User: What surface of the target does this binder cover?

Reply: The binder, an antibody Fv, covers a strand face of a DUF1806 family protein, along with a neighbouring helix and surrounding loops. All structures and binding effects here are computed, not measured.

User: Here are the sequences.

Target: MKAIKKEDVQASLETFLNQPVYIHLETTTGSYSAHKDEQNMTVVAYIRNAKVACSRAKITGEGPFRAGLKTEDGWIYAEGLTDYTVDDEGRLLLAGYLPGGKLAISLQISKKPFAV

Starting binder: VH: QVQLVESGGGVVRPGRSLRLSCAASGFRFRRFDMNWVRQAPGKGLEWVAYISYDGSKKYYRDSVKGRFTISRDDSKNTLYLQMNSLRTEDTAVYYCAREPFPHLPRGSSDDSVIVWGLGTTVTVSS VL: DIVMTQSPLSLSVTPGEPASISCRSSQSLLSKKGENLLDWYLQKPGHSPQLLIYLASNRASGVPDRFSGSGSGTEYTLKISRVEAEDVGVYYCMQDLSVRWTFGQGTKLEIK

A model of the two together, with the target as the first chain:
């Protein structure tokens, strides 16, 4: 992943508007424990494969950043975002890291369902 | 470019110590869990030790527990393996390996795959 | 520890012919997220391990499409549809379900 460039993330967000998309949104206290041999509660709350259509999407701030997605009757927000990538499948993958390397939040957007 | 380069290997007698270093570049080292893996001559790959991104968790293979210590210095982007009381069976090529981010779809970026170092050779012989 | 068992331990293959390598784990490698946490590596002579297949069935970037992976739970297979001279080396399966990584014994592939 690379540091967020606001204009590039904004352009990517706009490719998802006005069509069904799938959302992962996770809050976390660390990056590794949820699927490893040792039990740690590293994912505090999550949304997996929520299907939505968004009429607006915006990234704001100067670092860390906030992403907002306008749904029919509500909003999806993720704050504290620092890094992004767009993968070979065209998925937008956003993450928020604290100083020291701790992953605090991830927001991921895809036109196809994520593998669950 | 994501890269891991090990150093500090050599030839030593049984009972001696070595410290291996793994220099990391091209990624945010402090964000990643790290491992050491070794390979004895003509043998398969064998996991040795693990350290979490913040250094709060360390795990060892039973055969090295109490003799080896994994550590990291995030200010130098460097992983270490302190090897004490070396035995002939510790003779191997030692690789450092970077854990992927499990929260990313695997293969979606360089952060979502394991990265292997080049290896450094340790020979323990009398 | 999760025991990984590869079969066969060696293969001698005529160029252009298929090859198949199996890997069995002592317990399911299915994660809480529903992913099979099994990777396949090729170690060419004199080199570090190179990722071929991740999550049982996905080719890594730059890996030819003659390589394919399949399987779930405790049983996994790597197939090479047409072996080429550059495919020589030792193939390892590895589980990443546990922080304590374990590898299969390795399968040495040679050209007849």

Numbering runs sequentially along each chain, with HC and LC marking the binder's heavy and light chains. A colleague asks whether the HC R30T mutant binds better or more poorly than the baseline, meaning the best design so far.

Reply: It is predicted to bind far more poorly. HC Arg30, in CDR-H1, only grazes target Pro99, Gly100 and Gly101, yet the mutant has no reliable placement on the target. Such light contacts do not explain the loss. The starting design remains the baseline.

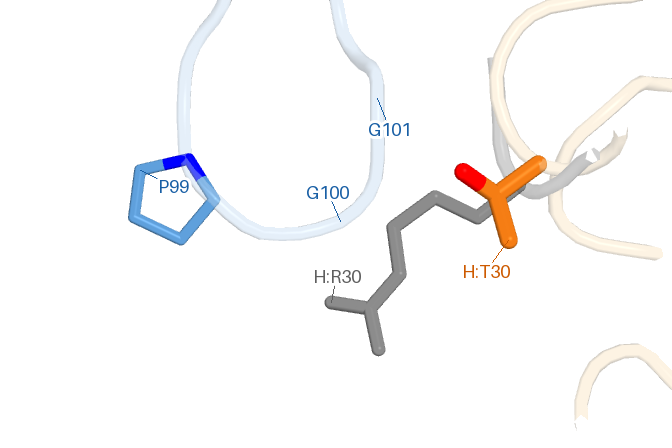
HC R30T near target Pro99, Gly100 and Gly101, with the old side chain gray, the new one orange and target residues blue. Only one of the repeated predictions is pictured each time, with dashes for its possible hydrogen bonds; only those that persist from model to model count as bonds in the text.

User: Would HC D33L with HC P105I help or hurt the interaction?

Reply: The pair is predicted to hurt badly, and is not kept. HC Asp33 in CDR-H1 brushes target Tyr32, while HC Pro105 in CDR-H3 rests against target Arg91, Leu93 and Phe114. The mutant yields no trustworthy complex. Losing proline's rigid ring may unsettle the loop, but either replacement could be responsible.

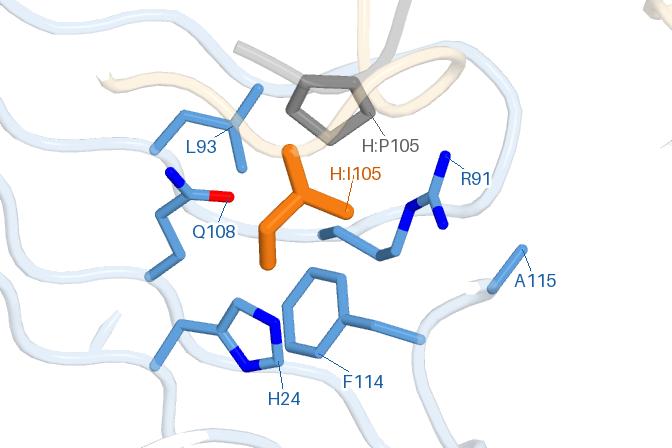
HC P105I with target Arg91, Leu93 and Phe114.

User: In the model, does HC K57A tighten or loosen the complex?

Reply: It loosens the modelled complex greatly, so the baseline stands. HC Lys57, in CDR-H2, scarcely reaches target Ser33 and Asn40. With the short, uncharged alanine, the binder's position becomes uncertain, for reasons these contacts do not reveal.

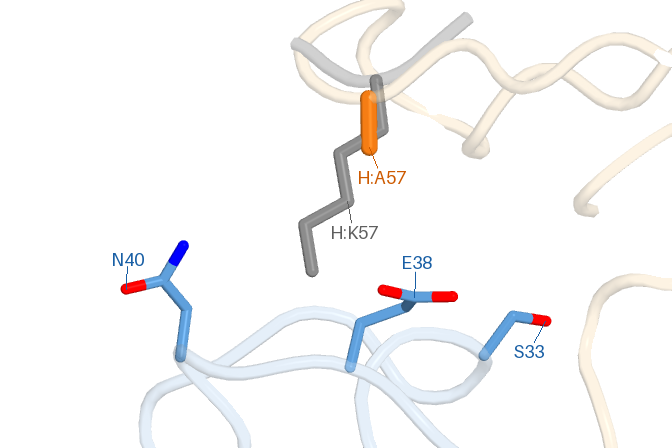
HC K57A with target Ser33, Glu38 and Asn40.

User: Does a mutant with HC R30T and HC E99T bind less or more avidly than the baseline?

Reply: More avidly, by prediction. HC Thr30 still grazes target Gly100 and Gly101. In CDR-H3, HC Thr99 keeps the glutamate's packing against target Tyr32 but gives up its salt bridge to target Lys36. Elsewhere, HC Tyr50 gains packing and a hydrogen bond with target Ser33, and HC His103 switches a hydrogen bond from target Glu26 to target Tyr97.

Since HC R30T alone fares badly, HC E99T makes the difference in this background, perhaps because a shorter side chain lets the loops settle differently. Both replacements enter the baseline.

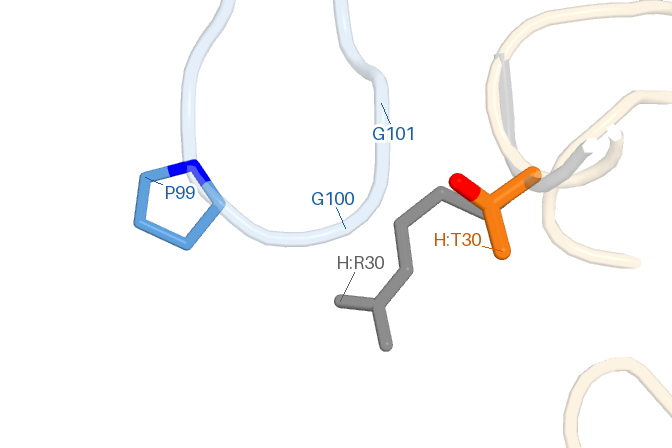
HC R30T in the double mutant, with target Pro99, Gly100 and Gly101.

User: Would you keep HC P102W or drop it?

Reply: Keep it, as predicted binding improves. HC Pro102, in CDR-H3, lies against Tyr32 and His35 of the target helix. Tryptophan retains both and also reaches target Thr28 and Leu103, while HC Tyr50 gains contact with target Tyr32. The broad indole ring probably covers surface that proline cannot reach. This mutant becomes the baseline.

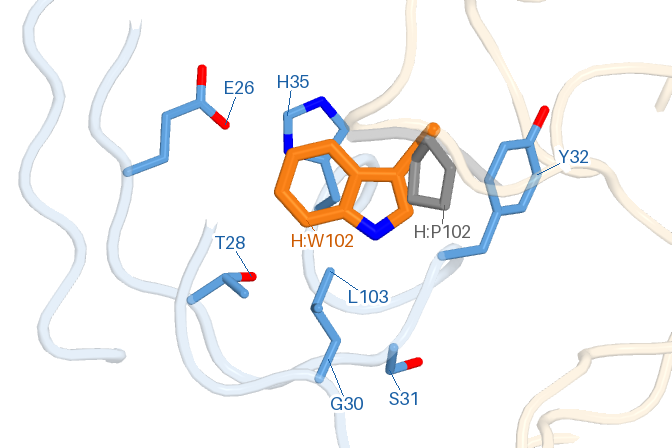
HC P102W with target Thr28, Tyr32, His35 and Leu103.

User: Is HC S108R with LC D96V predicted to strengthen or weaken binding?

Reply: It is predicted to weaken it sharply, so neither replacement is kept. HC Ser108, in CDR-H3, sits against target Asp87. LC Asp96, in CDR-L3, hydrogen-bonds to target Tyr32 and holds target Lys36 through a salt bridge and a backbone hydrogen bond. Arginine might crowd its site, and valine cannot pair with lysine's charge, but no dependable structure emerges and the two effects cannot be separated.

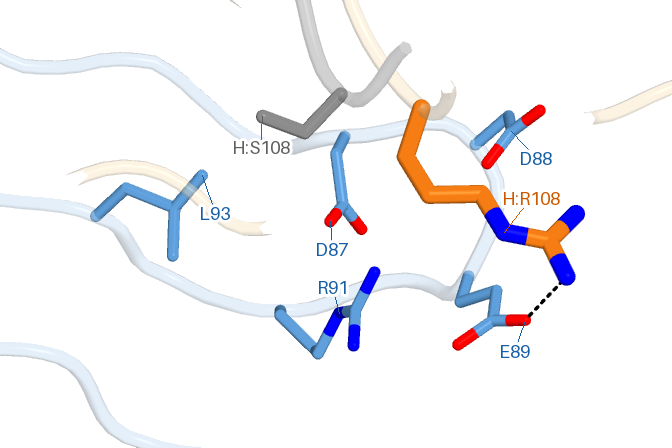
HC S108R with target Asp87, Asp88, Glu89 and Arg91.

User: My colleague wonders how LC D96I alone compares with the baseline. What is your view?

Reply: It is expected to bind far more poorly, and the baseline stays. Isoleucine has no carboxylate to offer target Lys36 or Tyr32, and the mutant cannot be placed with confidence. This suggests that the polar contacts of LC Asp96 anchor the binder to the helix.

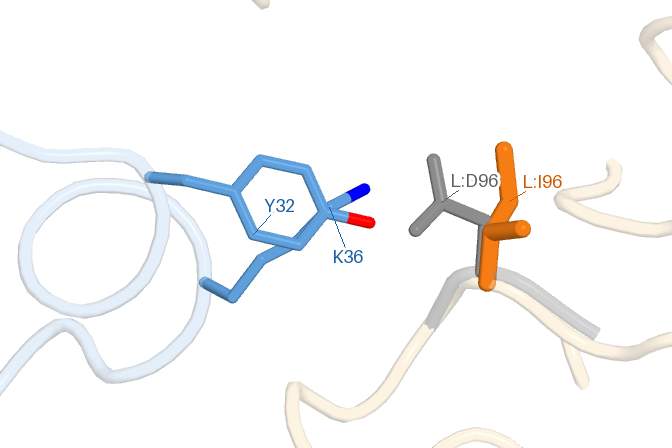
LC D96I with target Tyr32 and Lys36.

User: Would HC R31N together with LC L97Y help or hurt?

Reply: They hurt predicted binding and are set aside. HC Arg31, in CDR-H1, forms a salt bridge with target Asp83 and leans on target Tyr97 and Gly101, whereas asparagine only skims the latter two. In CDR-L3, LC residue 97 hardly meets target Lys36 as either leucine or tyrosine.

HC Arg28 takes over the salt bridge and HC Tyr53 reaches target Gly100. However, target Lys36 loses its contact with LC Val99 and has the like charge of HC Arg106 nearby. Neither replacement can be blamed alone.

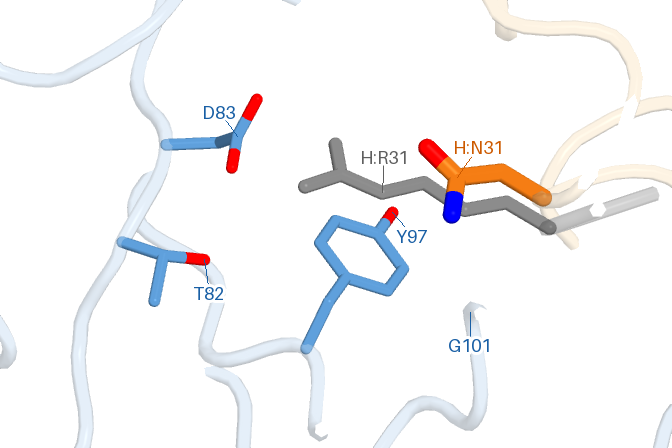
HC R31N with target Asp83, Tyr97 and Gly101.

User: Does HC P105V tighten or loosen the computed complex?

Reply: It loosens the computed complex, so proline stays. Of target Arg91, Leu93 and Phe114, valine retains only Leu93. HC His103 also loses its packing against target Leu103 and Ser106, and HC Tyr50 its hydrogen bond to the backbone of target Ser33. Proline probably shapes CDR-H3 in a way that a similarly sized hydrophobic residue cannot.

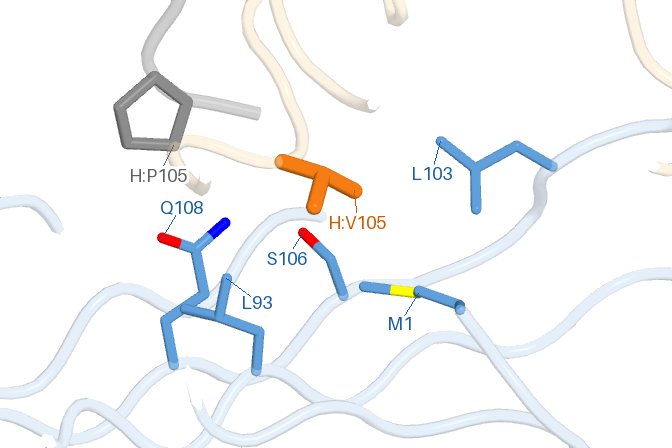
HC P105V, with the old binder laid onto the new pose, near target Leu93, Leu103 and Ser106.

User: Does the HC Y53N mutant bind less or more avidly?

Reply: Much less avidly in the prediction, leaving the baseline unchanged. HC Tyr53, in CDR-H2, spreads across target Ser31, Gly101 and Lys102. Asparagine trades that packing for a hydrogen bond to the backbone of target Gly101. HC Tyr50 loses its hydrogen bonds to target Ser33, although HC His103 gains contact with target Glu26. The new contacts apparently cannot make up for the aromatic ring.

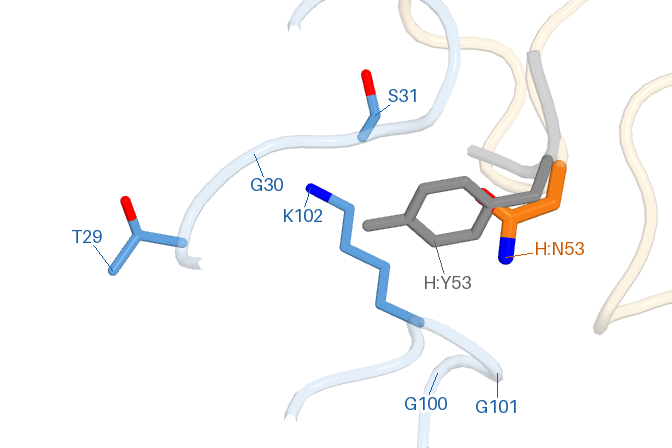
HC Y53N with target Ser31, Gly101 and Lys102.

User: Would you keep or drop LC D96L?

Reply: Drop it, as predicted binding suffers severely. Leucine resembles aspartate in shape but cannot reproduce its side-chain bonds to target Tyr32 and Lys36, and no credible binding arrangement appears. Isoleucine fares the same, as does valine in its double mutant, so lost polarity is a likelier cause than any particular branching.

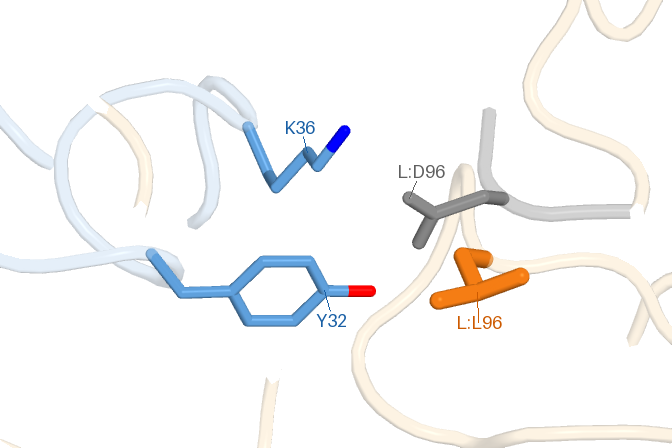
LC D96L with target Tyr32 and Lys36.

User: Is LC S98I predicted to strengthen or weaken binding?

Reply: Neither. Predicted binding stays about the same, and the baseline keeps serine. Either residue at this CDR-L3 position only brushes target Tyr32, so the added hydrophobic bulk probably has little to cover. LC Lys33 loses its backbone hydrogen bond to target Arg48 without evident cost.

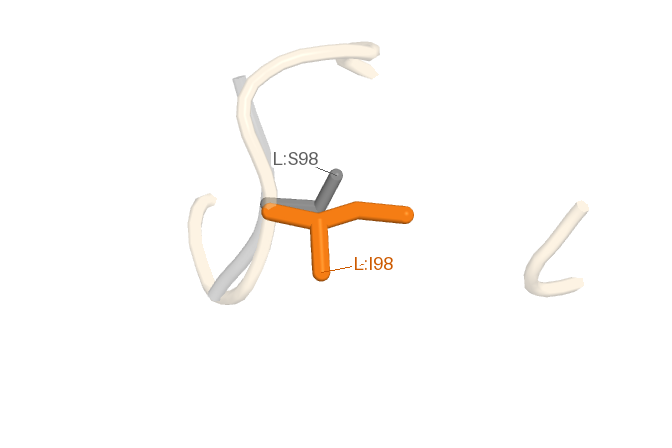
LC S98I, with no target residue close enough to be drawn.

User: My colleague also asks about LC K33D. Does it bind better or more poorly than the baseline?

Reply: More poorly, according to the model, so lysine stays. LC Lys33, in CDR-L1, forms a salt bridge with target Glu26, lies against target His35 and Arg48, and hydrogen-bonds to that arginine through its backbone. Aspartate exchanges all this for a salt bridge with target Arg48, while HC Tyr50 loses its packing against target Tyr32. Matching one nearby charge seems worth less than the contacts the longer lysine reaches.

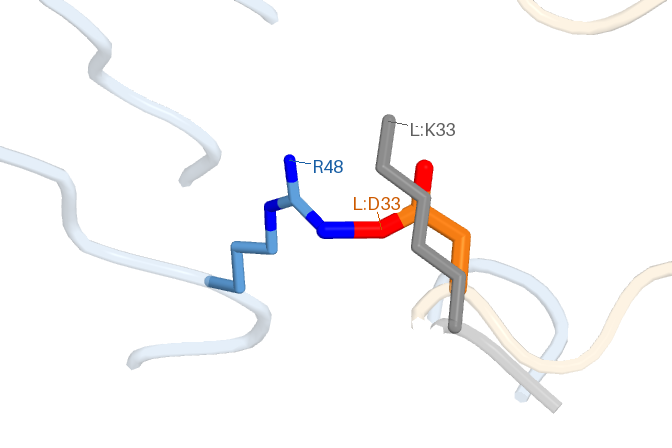
LC K33D, with the old binder laid onto the new pose, beside target Arg48.

User: Would HC F101Q help or hurt?

Reply: It is predicted to help, and joins the baseline. HC Phe101, in CDR-H3, rests against target Tyr97. Glutamine preserves that packing and adds a hydrogen bond, plausibly because its amide suits a tyrosine's polar hydroxyl. HC His103 also gains contact with target Ala95. The improvement comes even though HC Tyr50 loses its packing against target Tyr32, and LC Lys33 loses its backbone hydrogen bond to target Arg48 and sits near that like charge.

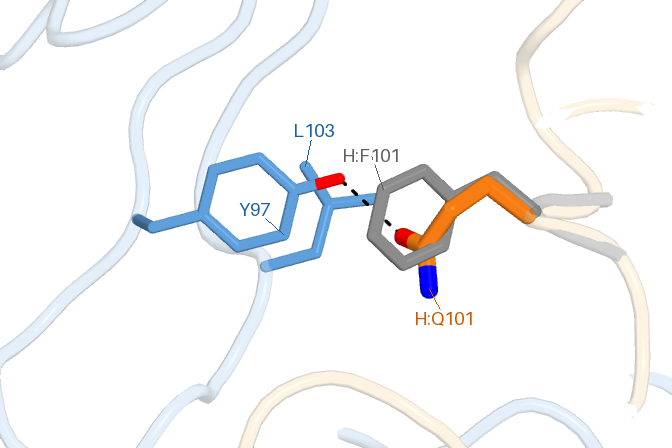
HC F101Q with target Tyr97 and Leu103.

User: Which design is best overall?

Reply: The one carrying HC R30T, E99T, F101Q and P102W. It is predicted to bind far better than the start, with moderate confidence in its modelled interface.

Final binder: VH: QVQLVESGGGVVRPGRSLRLSCAASGFRFTRFDMNWVRQAPGKGLEWVAYISYDGSKKYYRDSVKGRFTISRDDSKNTLYLQMNSLRTEDTAVYYCARTPQWHLPRGSSDDSVIVWGLGTTVTVSS VL: DIVMTQSPLSLSVTPGEPASISCRSSQSLLSKKGENLLDWYLQKPGHSPQLLIYLASNRASGVPDRFSGSGSGTEYTLKISRVEAEDVGVYYCMQDLSVRWTFGQGTKLEIK

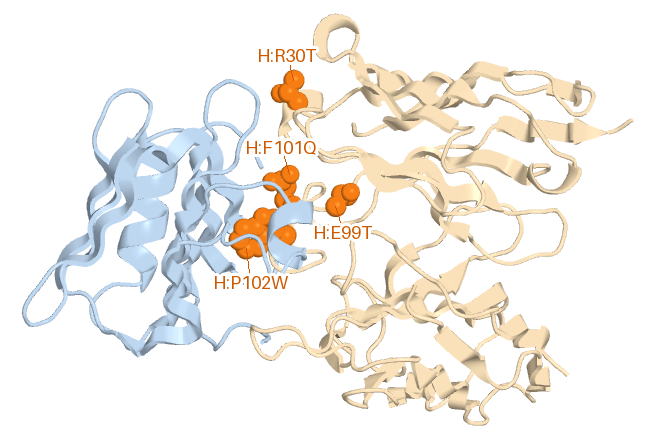
The whole final complex, with the target pale blue, the binder pale orange and side chains that differ from the start as orange spheres.

User: What does this target want from a binder?

Reply: At the target helix, the predictions favor a large aromatic, HC Trp102, against Tyr32 and His35, and an acidic partner, LC Asp96, for Tyr32 and Lys36. The small HC Thr99 also suits this patch, at least alongside HC Thr30.

Across the strands and loops, they favor the polar HC Gln101 at target Tyr97, the rigid HC Pro105 at target Arg91, Leu93 and Phe114, the aromatic HC Tyr53 at target Gly101 and Lys102, and the long, basic LC Lys33 near target Glu26. Support for HC Arg31 opposite target Asp83 is less direct.

They argue against hydrophobic replacements for LC Asp96, shrinking HC Tyr53, giving up the ring of HC Pro105 and reversing the charge of LC Lys33. They also warn against assuming that a residue with little contact, such as HC Lys57, is free to change.